# A minibinder against a deazaflavin-dependent oxidoreductase

The starting design is an 89-residue helical minibinder that rests its second and third helices on a nitroreductase family deazaflavin-dependent oxidoreductase from Ktedonobacterales.

Target sequence: MNEHEWMAYNRQLVEEFRTQGGVVQGWQPLILLTTRGARSGQARIYPLIAVPDGDHYIAVASAGGAPKNPQWYYNLLAYPDVTIEVGEKTFQATARLLTGKQREEAFAKAVAVFAPYEEYQKNITREIPVFLLERQ

Starting design: GEKLSEEEIERLLIKAIAKMFKMEEAIERYKKAKSKEEKERIAREFIRNFAKAMSYLSQVEGDIPPDAYFFFMGYLMSLYNEFAKLAKQ

This is the structural model for those sequences.
Amino acid sequence: MNEHEWMAYNRQLVEEFRTQGGVVQGWQPLILLTTRGARSGQARIYPLIAVPDGDHYIAVASAGGAPKNPQWYYNLLAYPDVTIEVGEKTFQATARLLTGKQREEAFAKAVAVFAPYEEYQKNITREIPVFLLERQ
Amino acid sequence: GEKLSEEEIERLLIKAIAKMFKMEEAIERYKKAKSKEEKERIAREFIRNFAKAMSYLSQVEGDIPPDAYFFFMGYLMSLYNEFAKLAKQ
Repeated sequence: MNEHEWMAYNRQLVEEFRTQGGVVQGWQPLILLTTRGARSGQARIYPLIAVPDGDHYIAVASAGGAPKNPQWYYNLLAYPDVTIEVGEKTFQATARLLTGKQREEAFAKAVAVFAPYEEYQKNITREIPVFLLERQ
Repeated sequence: GEKLSEEEIERLLIKAIAKMFKMEEAIERYKKAKSKEEKERIAREFIRNFAKAMSYLSQVEGDIPPDAYFFFMGYLMSLYNEFAKLAKQ
């Protein structure tokens, strides 16, 4: 999928999010994650389930249970500094890939917010990556 | 990534829609369920079908028109939210 096609897929949801104070009808609470594309270098906006952890957020690279990691996983590995929109607020964060006990604890917090994450993991062989988005 | 064929796209969409129908049926069964054990079984079935539908839709992201993708995702999420409200009662 080229950059223009990717932008079109997110445009409608992003417009509703921004015009409705961070609310998208029919969706769980979301954040907007703006990453730098790993190949293109261009900004890419991804709506993610909002999983707060103190002043930080947990980002679960589930891709809805698809067999491959989502593109934003690779974007964060290449360019970990990101922008987060939550409600009407915007702030900067640094993505840190979690491993071991930290990853397990964060994943459990995410499952408590959105139970399907646990089911996704059962359906795929890759371990779902989990990032902490640390507020700068 | 390589683009999916028209046949692969159609197959994935049909599978996602079939799971959404099962989710709709599960909502109705949950409303009629009398025991906690039956409600928990239906909830697990609902979540499994949701996860499969989500997986099928996520695999066609980028291979179908954006409006169609967001329509299917919006509907899928609306079913999840309807069930979540029901399960809180």

The binder's second helix lies along target Phe114, Pro116, Glu119 and Tyr120, and its Ser55 and Ser58 hydrogen-bond to the backbone of the target's Ala63–Gly65 loop. On the third helix, Phe70 meets target Tyr9 and Leu13, Met77 covers target Trp27, and Tyr80 lies against target Gln28, Phe114 and Pro116.

No binder here has been made or tested; all structures and binding effects are computed. Each step mutates the best design so far and is compared with it.

## Step 1: F21I/S55M/P65S

The sequence containing F21I/S55M/P65S is predicted to bind more loosely. Only Ser55 had steady contacts, hydrogen-bonding to the backbone of target Gly64 and Gly65. Methionine lacks its hydroxyl, but the variant cannot be placed reliably, so the cause is uncertain.

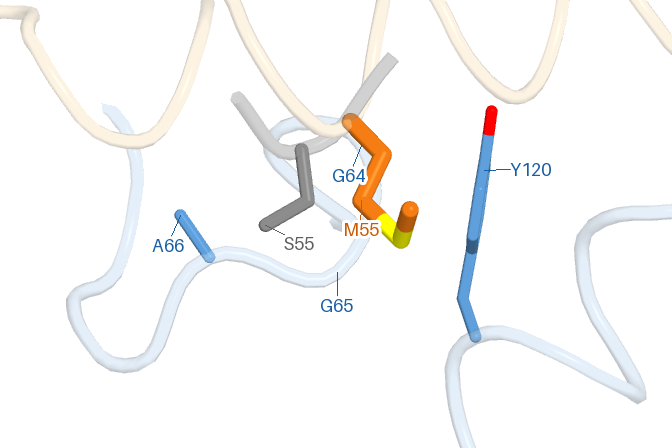
S55M near target Gly64, Gly65 and Tyr120, with the old side chain gray, the new one orange and target residues blue. Only one of the repeated predictions is pictured each time, with dashes for its possible hydrogen bonds; the description keeps to bonds found in a majority of the models.

## Step 2: D63F/D67Q/F70H/S78Q

Given D63F/D67Q/F70H/S78Q, the model expects essentially unaltered binding. The more polar His70 keeps target Tyr9 but gives up Asn10 and Leu13, and binder Gly62 loses its backbone hydrogen bond to Tyr9. The other mutated positions contribute little before or after. The contacts do not explain why these losses are tolerated.

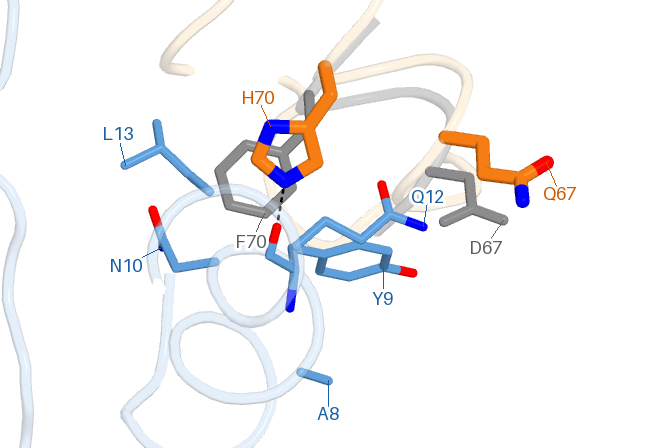
F70H and D67Q beside target Tyr9, Gln12 and Leu13.

## Step 3: F50L/S58H/E61K/M77F

For F50L/S58H/E61K/M77F, the predicted verdict is strongly destabilizing for binding. Phe50 lay against target Phe114 and Pro116, Met77 against Trp27, and Ser58 bonded to the Ala63 backbone. Shrinking the first while enlarging the others may spoil the fit, though no dependable pose emerges.

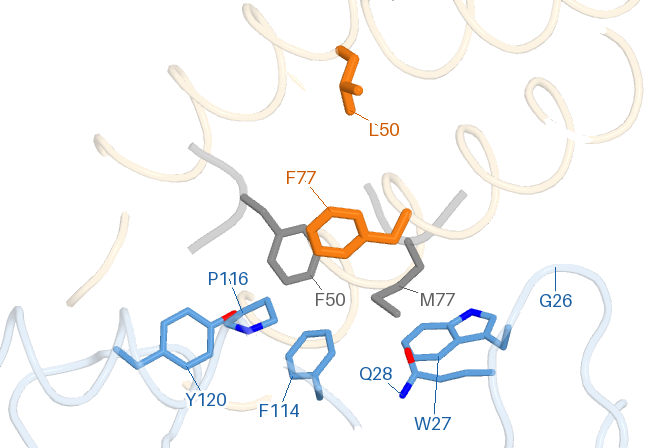
M77F and F50L with target Trp27, Phe114 and Pro116.

## Step 4: S55A/I64L/P66Q/F70L

The S55A/I64L/P66Q/F70L variant shows poorer predicted binding. Binder Ile64, Pro66 and Phe70 all met target Tyr9, so much of that patch changes just as Ser55 loses its hydroxyl. The new contacts are unresolved.

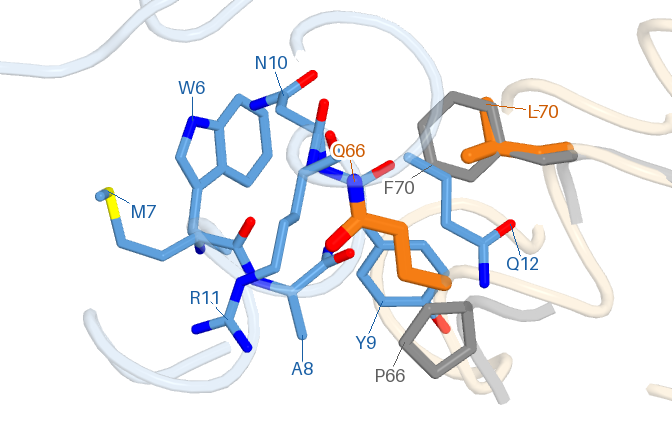
F70L and P66Q, overlaid on the earlier pose, near target Ala8 and Tyr9.

## Step 5: E61R/D63H/M77H

The sequence containing E61R/D63H/M77H is predicted to bind far more loosely, with no reliable placement. Two acidic loop residues that grazed target Tyr9 disappear, and a polar ring replaces the methionine on target Trp27. This step cannot separate their effects.

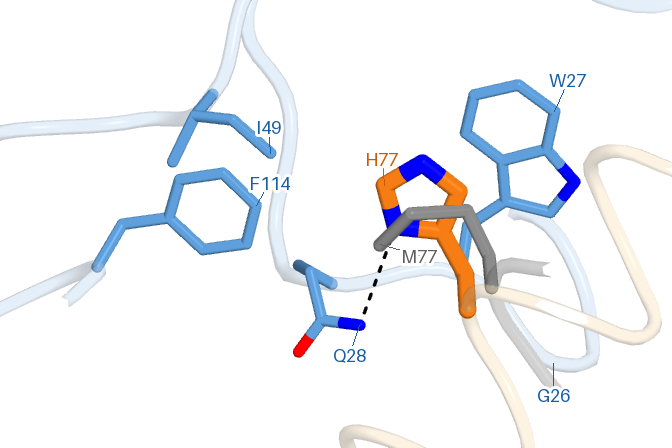
M77H near target Trp27, Gln28 and Phe114.

## Step 6: Q59R/D63S/I64L/N81S

Given Q59R/D63S/I64L/N81S, the model expects greatly diminished binding. Gln59 touched target Pro67, and Asn81 hydrogen-bonded to the backbone of target Gly26. A shorter serine might not reach that far, but the pose is too uncertain to tell.

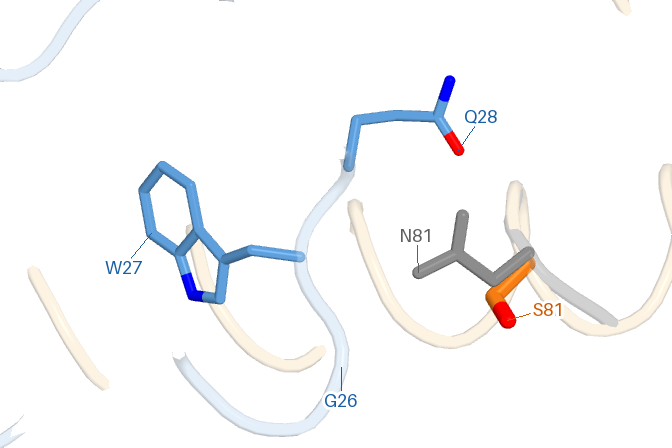
N81S, overlaid on the earlier pose, beside target Gly26 and Trp27.

## Step 7: R48M/P66L/F70V/Y80G

R48M/P66L/F70V/Y80G is computed to be strongly destabilizing for binding. The binder loses a positive charge beside target Glu119, the ring on Tyr9 and Leu13, and the entire side chain on Phe114 and Pro116. So much lost surface could explain why it finds no clear seat.

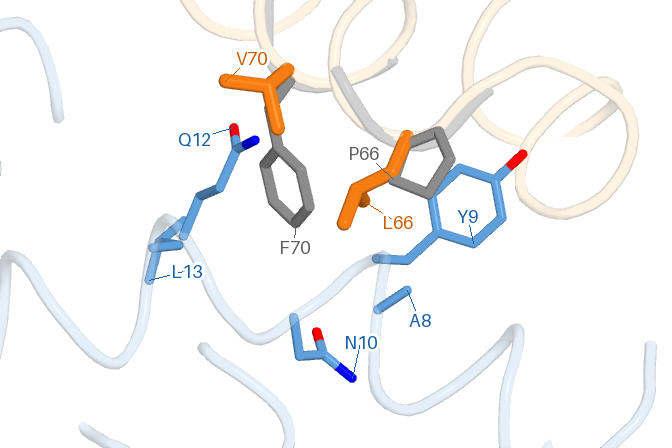
F70V and P66L, overlaid on the earlier pose, near target Tyr9 and Leu13.

## Step 8: F50H/A51L/P65L/Y69H

The F50H/A51L/P65L/Y69H variant shows much poorer predicted binding. Position 50 turns polar where it faced the target's hydrophobic Phe114 and Pro116, and position 51 grows where alanine sat against Glu119 and Tyr120. Either could hurt, but there is no trustworthy pose to check.

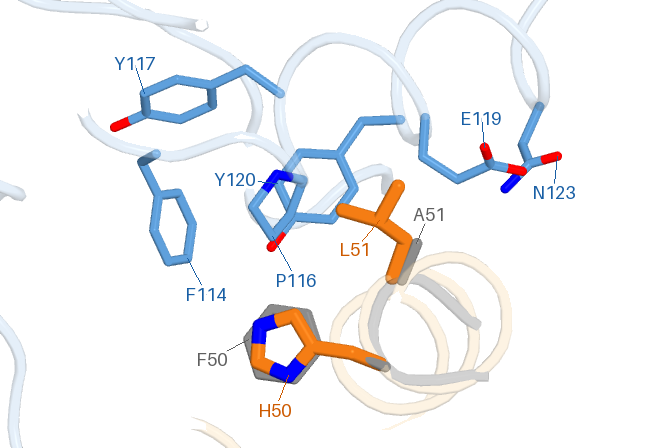
A51L and F50H, overlaid on the earlier pose, with target Phe114, Pro116 and Tyr120.

## Step 9: M77H

The sequence containing M77H alone is predicted to bind about as tightly. Histidine stays on target Trp27 but leaves Gln28 and Phe114. Binder Ser55 and Asn81 lose hydrogen bonds to target Gly64 and Gly26, while Glu61 gains target Met1. M77H by itself therefore does not account for step 5.

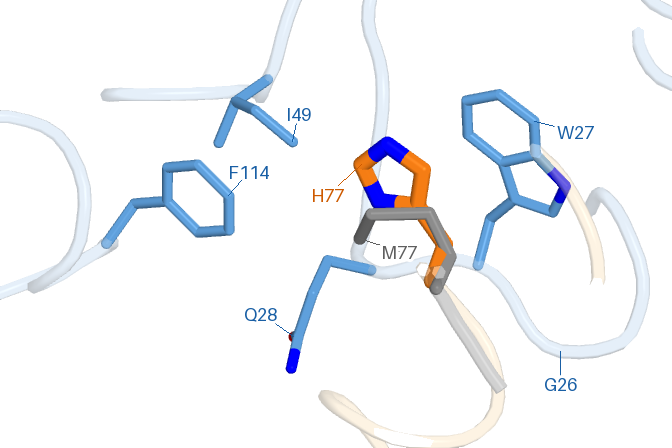
M77H against target Trp27, with Gln28 and Phe114 nearby.

## Step 10: E61R

Given E61R, the model expects diminished binding and cannot settle on a pose. Glu61 only brushed target Trp6 and Tyr9, so its contacts explain little. The charge reversal may have contributed to step 5.

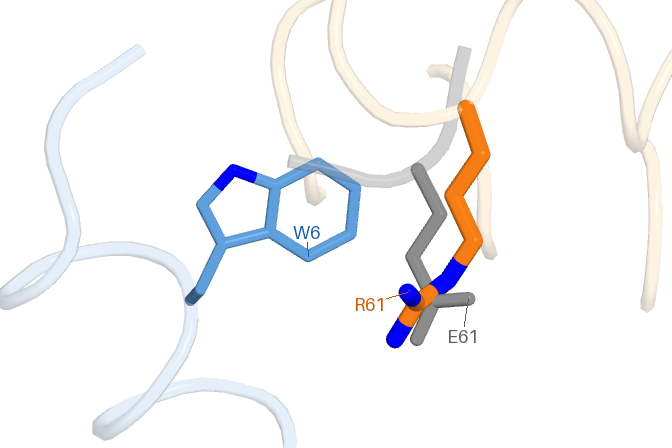
E61R beside target Trp6.

## Step 11: A51S/S58K/F70A

For A51S/S58K/F70A, the predicted verdict is strongly destabilizing. A hydroxyl enters beside target Tyr120, a long lysine replaces the serine bonded to target Ala63, and the ring on target Tyr9 vanishes. All are plausible costs, and the binder's position is left undefined.

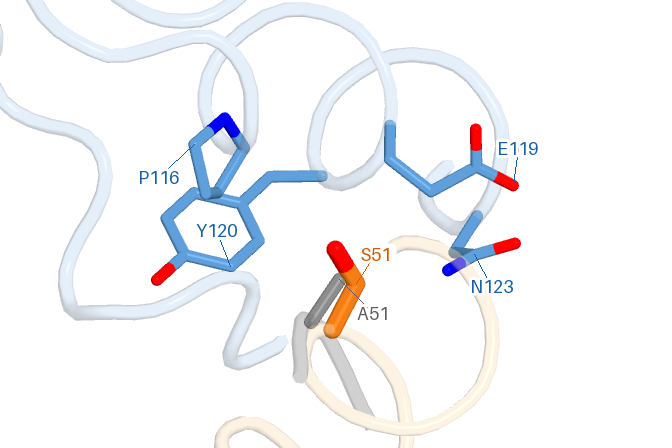
A51S near target Glu119 and Tyr120.

## Step 12: K3Q/A51F/M54E/Q59N

The K3Q/A51F/M54E/Q59N variant shows poorer predicted binding, without a credible pose. Ala51 and Met54 both rested on target Tyr120. Phenylalanine may crowd that spot, and glutamate may bury a charge against target Gly64.

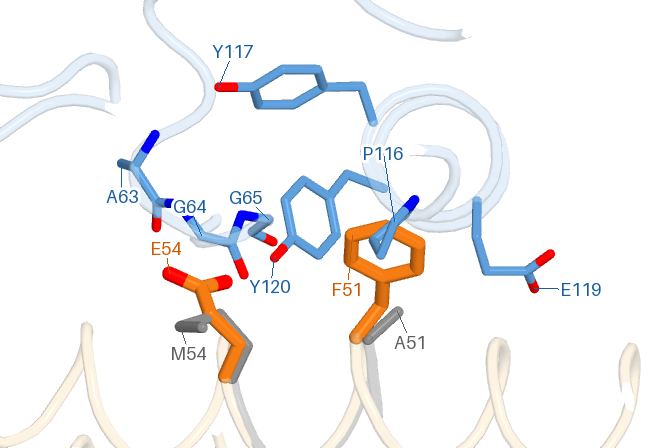
A51F and M54E, overlaid on the earlier pose, near target Gly64 and Tyr120.

## Step 13: S55M

The sequence containing S55M alone is predicted to bind more loosely, and its placement is uncertain. In this design, serine's hydrogen bonding to the target's Gly64–Gly65 loop appears to be worth more than added bulk. This mutation could suffice to explain step 1.

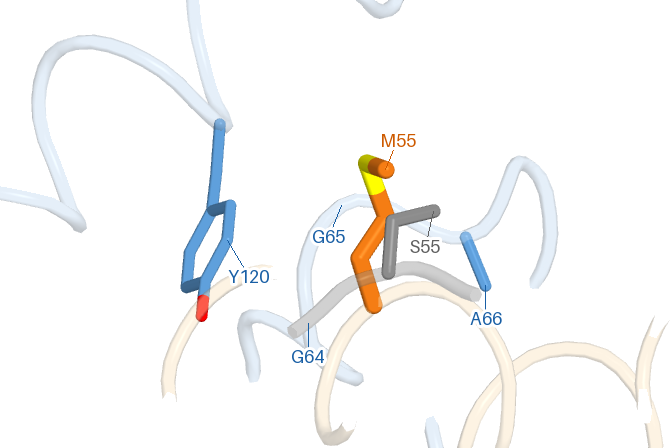
S55M beside target Gly64, Gly65 and Tyr120.

## Step 14: R48K/S58V/M77H

Given R48K/S58V/M77H, the model expects improved binding, and this becomes the best design so far. Lys48 keeps a positive charge by target Glu119. Val58 trades the hydrogen bond to target Ala63 for nonpolar contact with Ala66. His77 lies on target Trp27 and hydrogen-bonds to Gln28.

Binder Ile47 and Glu61 pick up target Ala115 and Met1, while Ser55 and Asn81 lose the same bonds as in step 9. Since M77H alone was neutral, the gain probably needs at least one of its companions.

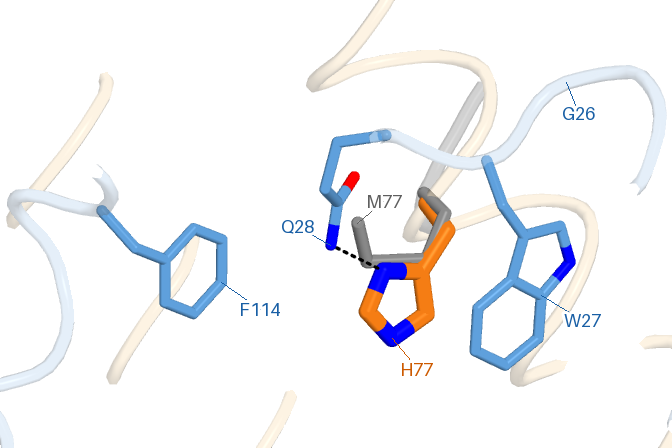
M77H with target Trp27 and Gln28.

## Step 15: G74N

G74N is computed to be stabilizing for binding and is carried forward. Gly74 scarcely reached target Trp27, whereas asparagine hydrogen-bonds to it. As the only mutation it earns the credit, most likely by supplying a polar partner where there was no side chain.

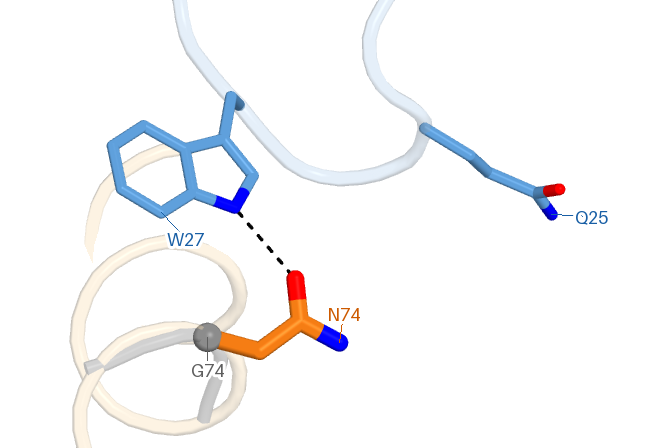
G74N near target Gln25 and Trp27.

## Step 16: S55M/D67K/Y69F/A84I

The S55M/D67K/Y69F/A84I variant shows better predicted binding, and all four mutations are kept. Ser55 by now only grazed the target's glycine loop, and Met55 reaches target Gly65, Tyr120 and Asn123. Lys67 gives up aspartate's hydrogen bond to target Gln12, Phe69 stays on Tyr9, and Ile84 remains marginal near Gln28.

The contrast with step 13 suggests that methionine becomes affordable once serine's hydrogen bonds are already gone, although its own share is not isolated.

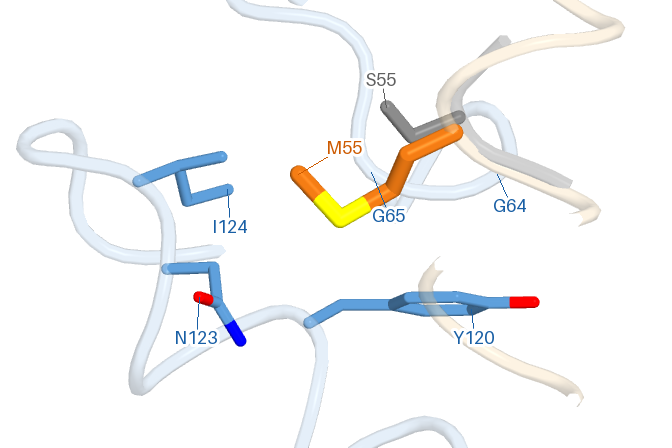
S55M among target Gly65, Tyr120 and Asn123.

## Step 17: Y80M

The sequence containing Y80M is predicted to bind far more loosely. Tyrosine spanned target Gln28, Phe114 and Pro116, but methionine retains only Pro116, and binder Asn81 slips off target Gly26. A broad ring seems necessary to bridge these segments, consistent with step 7.

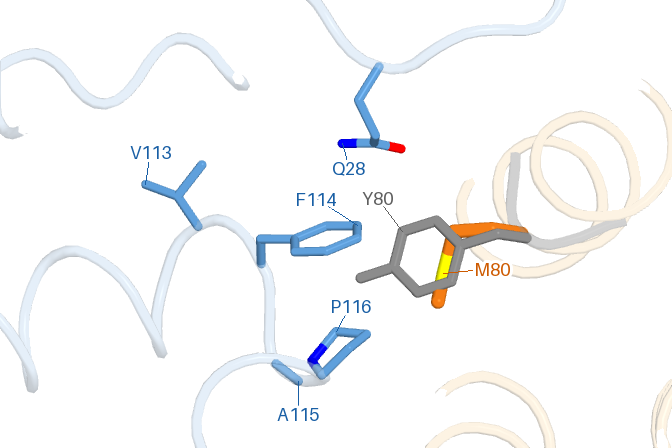
Y80M with target Gln28, Phe114 and Pro116.

## Step 18: E61R/K67S/Y75R

Given E61R/K67S/Y75R, the model expects essentially unaltered binding, and the mutations are not kept. Arg61 lies against target Met1 and Trp6 as glutamate did, and positions 67 and 75 have no lasting contact. The cost of E61R in step 10 apparently depends on the surrounding sequence.

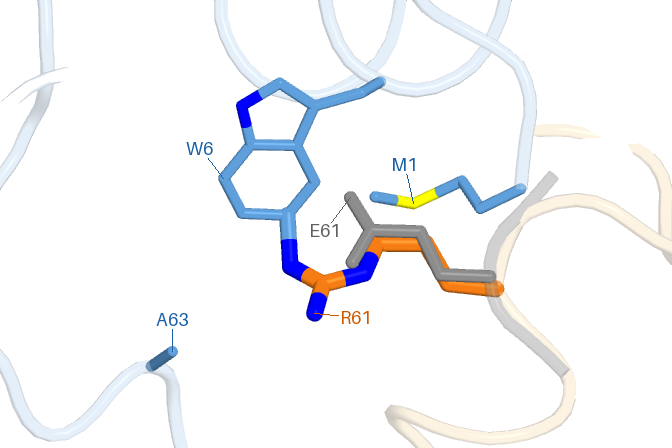
E61R beside target Met1 and Trp6.

## Step 19: G1D/M55A/P66K/N81D

For G1D/M55A/P66K/N81D, the predicted verdict is strongly destabilizing. Ala55 loses target Gly65, Tyr120 and Asn123 and only skims Gly64. Lys66 adds target Ala8 to its contact with Glu5, Asp81 stays on Gly26, and binder Phe69 gains Trp6. The missing methionine is the clearest loss, though the new charges may also matter.

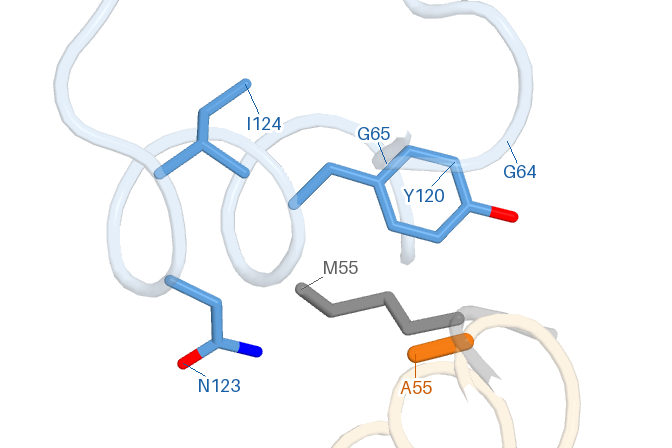
M55A near target Gly64, Tyr120 and Asn123.

## The final design

The best design overall comes from step 16 and carries R48K/S55M/S58V/D67K/Y69F/G74N/M77H/A84I. It is predicted to bind far better than the start, with a confidently modelled interface.

Final sequence: GEKLSEEEIERLLIKAIAKMFKMEEAIERYKKAKSKEEKERIAREFIKNFAKAMMYLVQVEGDIPPKAFFFFMNYLHSLYNEFIKLAKQ

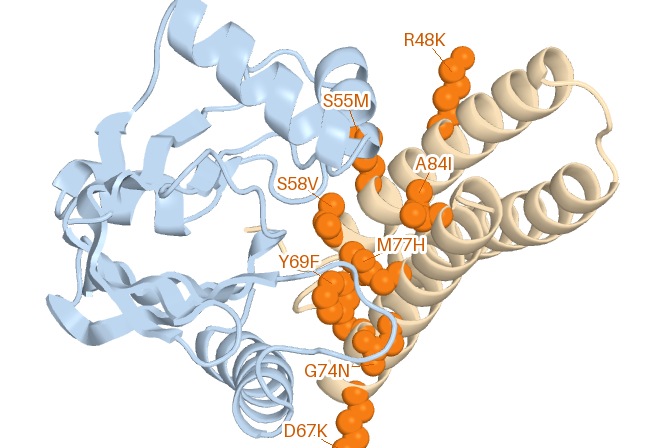
The final complex, with the target pale blue, the binder pale orange and side chains that differ from the start as orange spheres.

## What the target wants

The predictions favor an aromatic ring at binder position 80, bridging target Gln28, Phe114 and Pro116, and an asparagine at 74 to hydrogen-bond with target Trp27. Single mutations support both. Position 77 accepts methionine or histidine against the same tryptophan.

Evidence for the second helix comes mostly from combined mutations. It favors Phe50 on target Phe114 and Pro116, a small Ala51 and a nonpolar Met54 by Tyr120, a basic residue at 48 near Glu119, and a compact valine at 58 against the Gly64–Ala66 loop. Position 55 depends on context: serine is preferred while it hydrogen-bonds to that loop, and methionine suits the later designs. Rings at 69 and 70 cover target Tyr9.

The predictions argue against shrinking Tyr80 and, less directly, against trimming Met55, replacing the ring at 50 or 70 with a smaller aliphatic side chain, putting a charge at 54, or adding bulk at 51 or a large polar residue at 58.